Side-chain preferences of a minibinder against the Sin3 PAH domain

A methionine lies among the aromatic and aliphatic side chains of the helical binding site on the PAH domain of Sin3, a transcriptional regulatory protein of Saccharomyces cerevisiae. Variants of a 75-residue minibinder, which met this site with two helices and their connecting loop, were ranked in turn against the running best. The structures were modeled, and every effect on binding is a prediction drawn from them, not a measurement.

Target sequence: RPLNVKDALSYLEQVKFQFSSRPDIYNLFLDIMKDFKSQAIDTPGVIERVSTLFRGYPILIQGFNTFLPQG

Starting binder sequence: MSEEEKIKEKEEDLKMLKLLRKGVEEYLEENGNISYSGQEFIKILANLITIQEFALKVKSPEAMKEFIKEVLKNQ

Ser35Pro was expected to leave binding about the same and was not kept. In the binder loop, serine had grazed target Pro2 and Leu3, whereas proline rested against Pro2, apparently to little benefit.

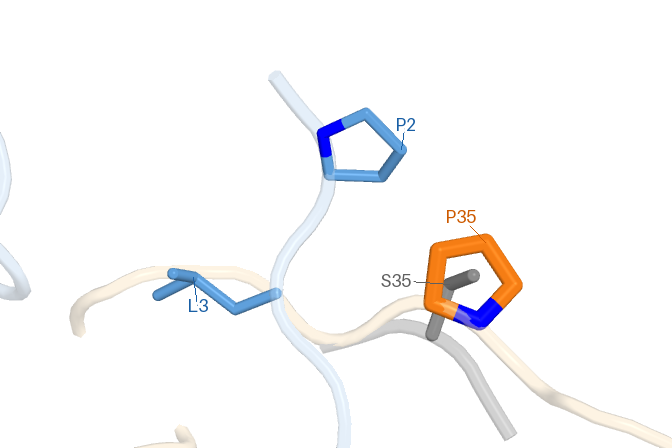
Ser35Pro beside target Pro2 and Leu3, with the old side chain gray, the new one orange and target residues blue. Throughout, dashed lines are the polar contacts of just the one model drawn; a bond that most other predictions lack is treated as absent in the text.

Leu45Val with Asn47Glu, both in helix 2, made no appreciable predicted difference and was set aside. Valine kept target Ala8 and Met33 but no longer reached Tyr11 or Phe29, while glutamate turned a hydrogen bond with target Lys37 into a salt bridge. Loss and gain may have canceled.

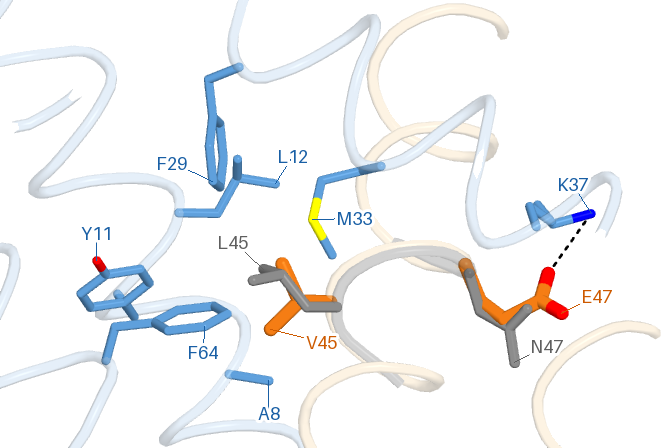
Leu45Val and Asn47Glu with target Ala8, Tyr11, Phe29, Met33 and Lys37.

The Ala46Ser mutant was expected to be a far weaker binder and was discarded. The helix 2 alanine had lain against target Met33, and with serine the binder could not be placed reliably. Burying a hydroxyl against a nonpolar surface was a plausible cause.

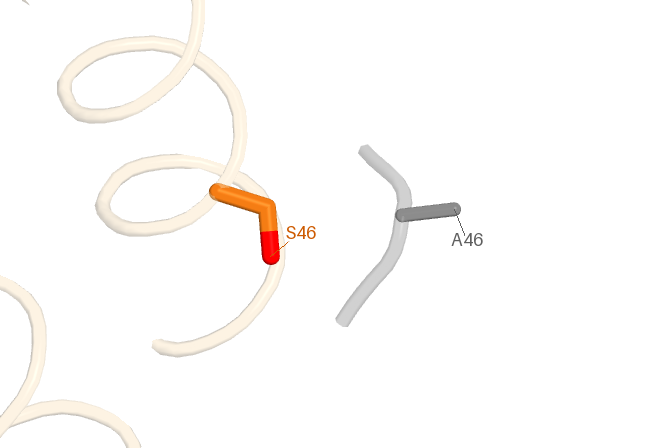
Ala46Ser, with the old binder laid onto the new pose and no target residue near enough to draw.

Leu20Phe with Glu25Leu was expected to give a slightly stronger binder and became the running best. In helix 1, phenylalanine preserved the contact with target Leu9, and leucine settled against target Lys6 and Leu9, where glutamate had only brushed Lys6. The added nonpolar cover may have outweighed the lost salt bridge between binder Asp13 and target Lys16, although neither substitution was tested alone.

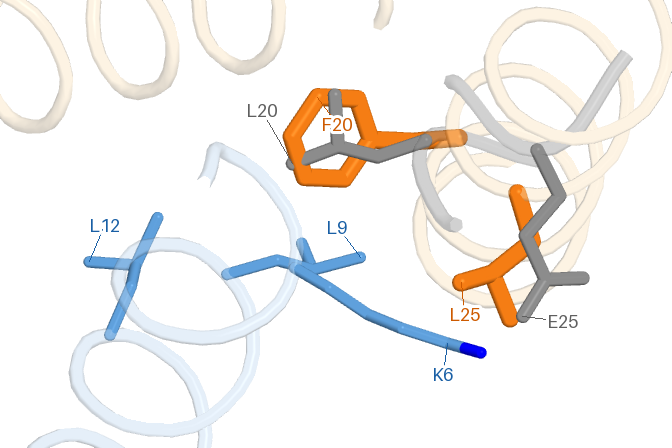
Leu20Phe and Glu25Leu with target Lys6, Leu9 and Leu12.

Combining Ile42Phe and Ala46Met was expected to weaken binding, so neither was retained. Methionine pressed on target Met33, Phe36 and Lys37, which alanine now only skimmed, but phenylalanine lost isoleucine's contacts with target Met33 and Val46. Binder Phe41 also left target Tyr11 and Phe64, suggesting that the extra bulk disturbed the seating of helix 2.

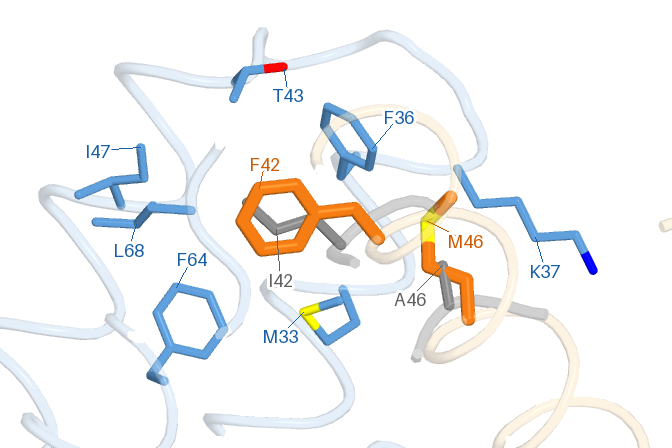
Ile42Phe and Ala46Met with target Met33, Phe36, Lys37, Thr43, Phe64 and Leu68.

From Ile34Pro with Ile42Leu a stronger binder was expected, and both were carried forward. Loop position 34 stayed at the fringe of target Leu3, Asn4 and Val5, while leucine kept target Phe36, Phe64 and Leu68 but gave up Met33, Thr43 and Val46. These contacts did not explain the gain, though a new hydrogen bond from binder Asn33 to the target Val5 backbone hinted at a better seated loop.

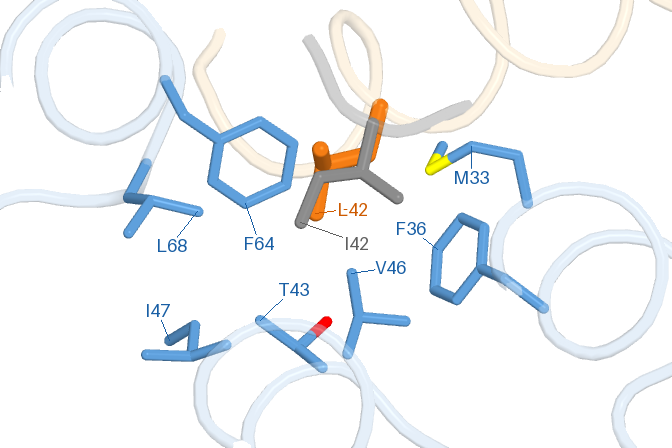
Ile42Leu with target Met33, Phe36, Thr43, Val46, Phe64 and Leu68.

Ser35Pro with Tyr36Leu was expected to strengthen binding and became the running best. Proline, like serine, lay against target Pro2. Leucine preserved tyrosine's backbone hydrogen bond to target Leu3 and added packing against Asn4 and Val5. Because Ser35Pro alone had been neutral, leucine was the likelier contributor, although the loop had since changed.

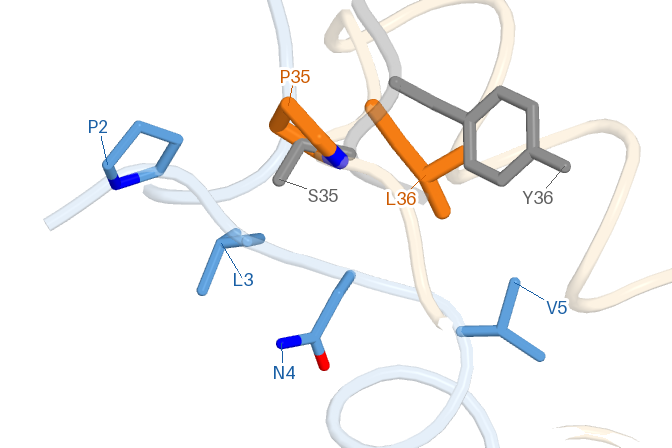
Ser35Pro and Tyr36Leu with target Pro2, Leu3, Asn4 and Val5.

Lys22Glu with Thr50Asp left predicted binding much as it was and was not adopted. Position 22 in helix 1 made no lasting target contact with either residue. In helix 2, aspartate replaced threonine's packing against target Lys37 with a salt bridge, perhaps offset by the loss of the bridge between binder Glu53 and target Lys34.

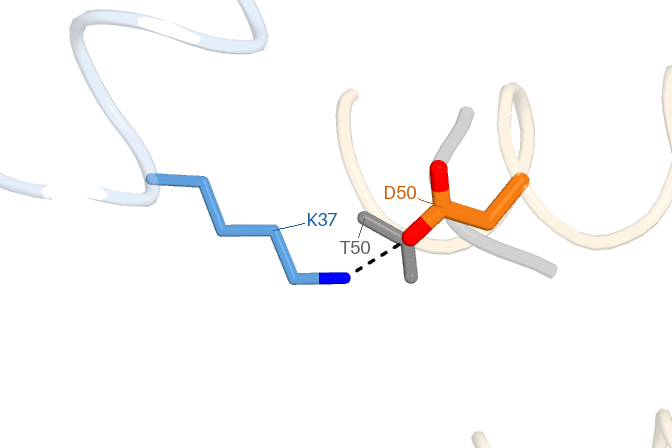
Thr50Asp with target Lys37.

The Ile44Ala mutant, expected to be a slightly stronger binder, was kept. Isoleucine had leaned on target Val5, whereas alanine scarcely reached Val5 or Ala8. Neighboring binder Leu45 regained target Ala8, so the smaller, helix-favoring residue may have let helix 2 settle more closely.

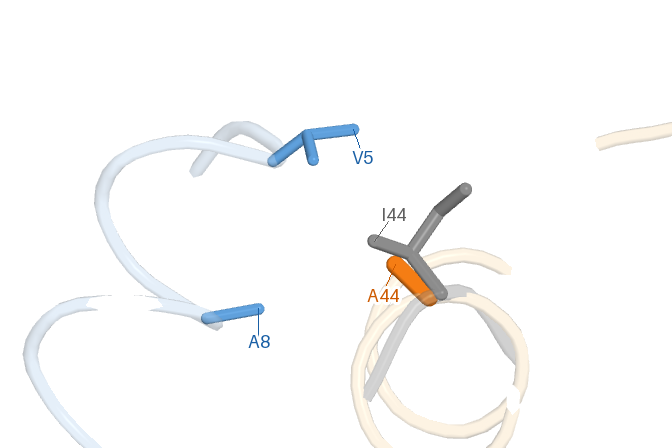
Ile44Ala with target Val5 and Ala8.

Leu42Arg was expected to yield a stronger binder and became the running best. Arginine retained target Phe36 and Phe64, exchanged Thr43, Val46 and Phe67 for Ile47, and hydrogen bonded to the Phe64 backbone. Its long aliphatic stem probably supplied nonpolar packing while its tip satisfied a carbonyl, which leucine could not do.

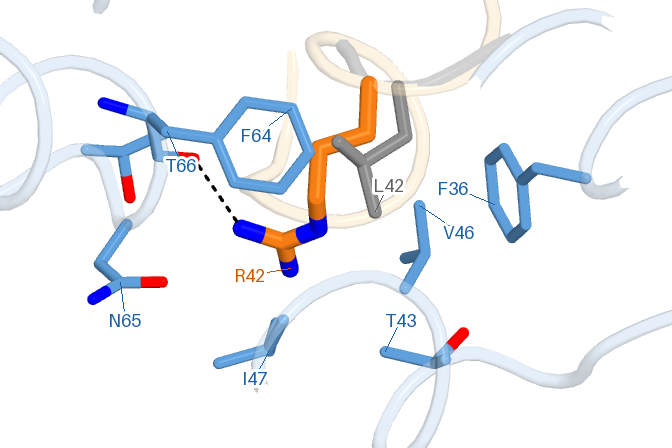
Leu42Arg with target Phe36, Thr43, Val46, Ile47 and Phe64.

For Gln39Glu with Gln52Glu, no real change in binding was expected, and the running best stood. These helix 2 positions kept their respective hydrogen bonds to target Thr43 and Tyr26. Binder Glu52 added a salt bridge to target Lys16, which may only have repaid the cost of desolvating the charges.

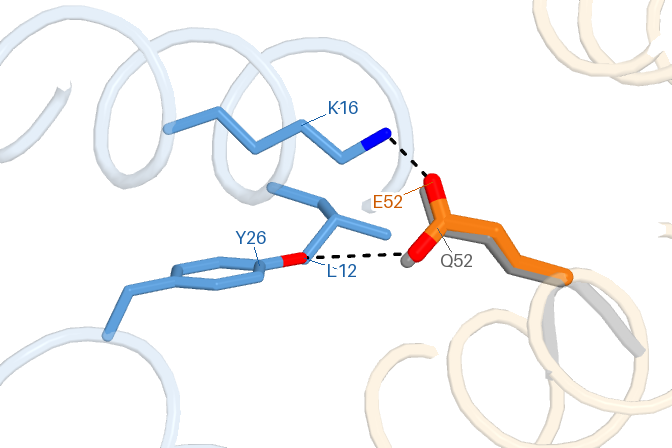
Gln52Glu with target Leu12, Lys16 and Tyr26.

Gln39Phe was predicted to be about neutral and was left behind. The ring traded glutamine's hydrogen bond and packing at target Thr43 for contact with target Phe36, apparently an even exchange.

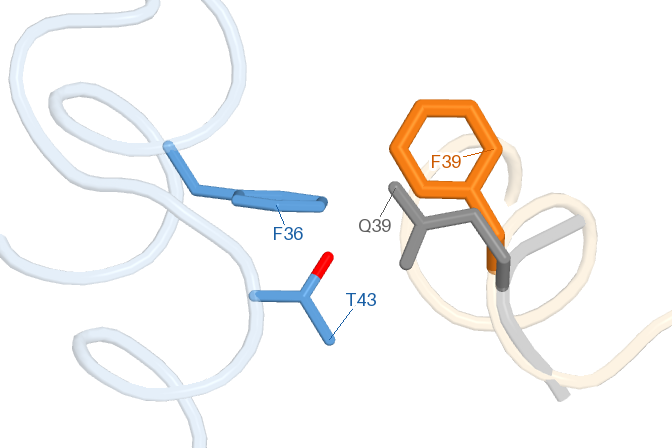
Gln39Phe with target Phe36 and Thr43.

Leu28Asp was expected to make a weaker binder and was dropped. The helix 1 leucine had covered target Val5 and Lys6, but aspartate reached only Val5, and binder Asn33 lost its hydrogen bond to target Asn4. A short, charged side chain probably suited this nonpolar patch poorly.

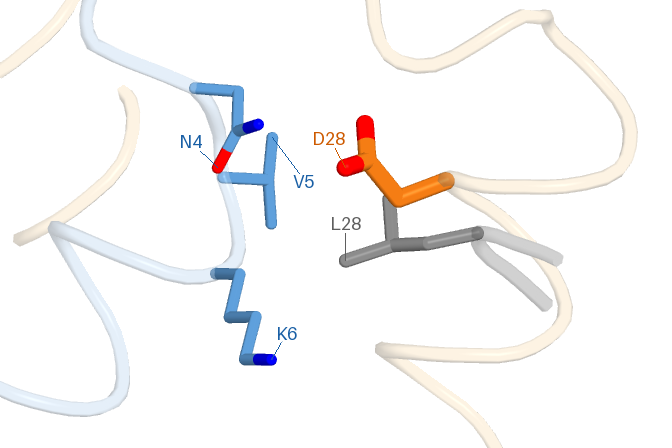
Leu28Asp with target Asn4, Val5 and Lys6.

With Asn33Gly, a far weaker binder was expected, and the mutant was rejected. The loop asparagine had hydrogen bonded to target Asn4 and to the backbone of Val5 and Lys6, while glycine gave no dependable bound model. Asparagine appeared to cap the start of the target helix, a role that needs a side chain, and glycine may also have loosened the loop.

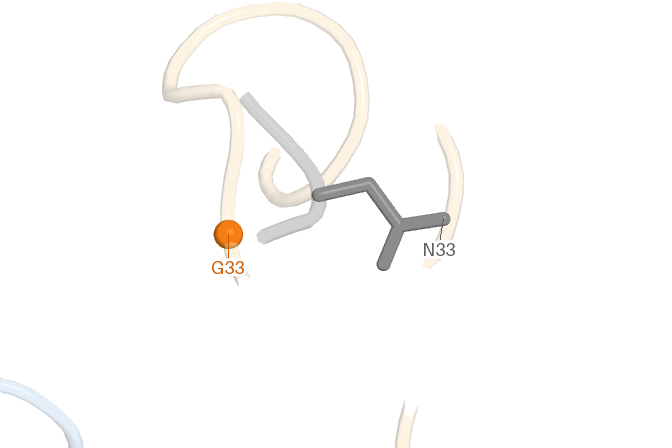
Asn33Gly, with the old binder laid onto the new pose and no target residue near enough to draw.

The Thr50Val mutant was expected to bind about as well as the running best and was not kept. Valine met target Lys37 just as the similarly shaped threonine had, implying that the hydroxyl contributed little.

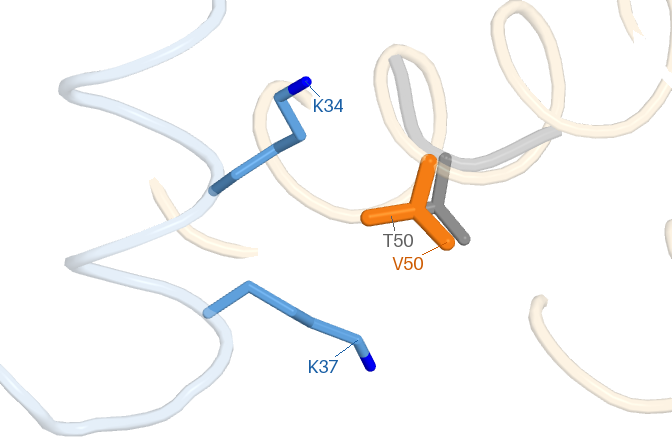
Thr50Val with target Lys34 and Lys37.

Asn33Asp with Asn47Asp brought essentially no change in expected binding and was not adopted. Binder Asp33 preserved the hydrogen bonds to target Asn4 and the Val5 and Lys6 backbone, consistent with either residue serving as a cap. Binder Asp47 converted the hydrogen bond with target Lys37 into a salt bridge without evident advantage.

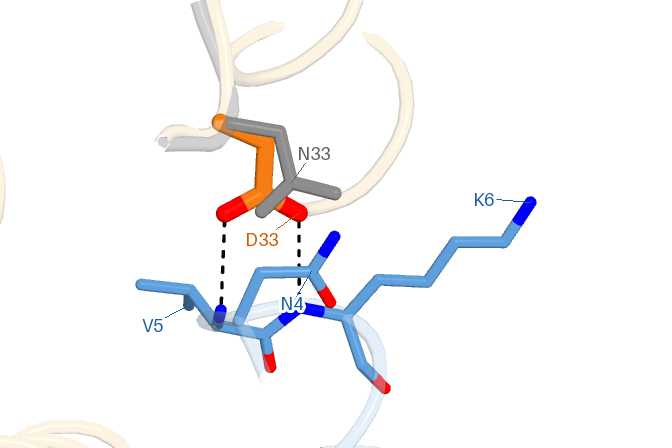
Asn33Asp with target Asn4, Val5 and Lys6.

The best design overall combined Leu20Phe, Glu25Leu, Ile34Pro, Ser35Pro, Tyr36Leu, Ile42Arg (by way of leucine) and Ile44Ala. Its interface was modeled with confidence, and it was expected to be a far stronger binder than the start.

Final binder sequence: MSEEEKIKEKEEDLKMLKLFRKGVLEYLEENGNPPLSGQEFRKALANLITIQEFALKVKSPEAMKEFIKEVLKNQ

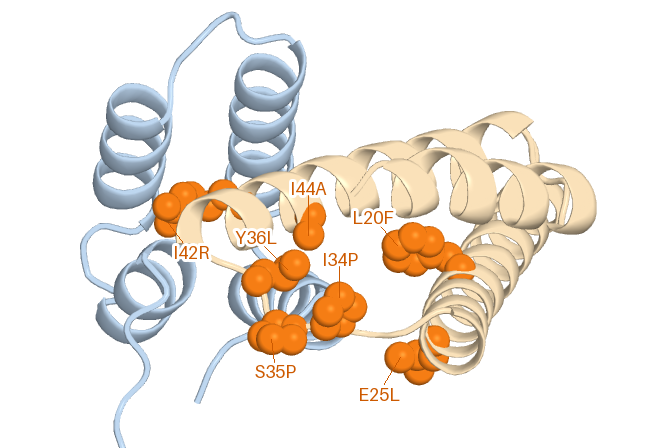
The whole final complex, with the target pale blue, the binder pale orange and side chains that differ from the start as orange spheres.

Taken together, the predictions favored a nonpolar interface secured by hydrogen bonds to the target backbone. Binder Phe20, Val24, Leu25 and Leu28 covered target Val5, Lys6 and Leu9, while binder Phe41, Leu45, Leu48 and Ile49 filled the surface around target Ala8, Tyr11, Leu12 and Met33. The preferred loop had asparagine or aspartate at position 33 to accept hydrogen bonds, followed by two prolines and a leucine. In helix 2, the models favored arginine at 42, which offered both packing and a backbone hydrogen bond, and alanine at 44 and 46.

Binder positions 39, 47, 50 and 52 tolerated the changes tried, and mutants with added salt bridges to target Lys16 or Lys37 showed no predicted gain. The predictions argued most strongly against glycine at 33 and serine at 46, and also against aspartate at 28 and the bulky pairing of phenylalanine at 42 with methionine at 46.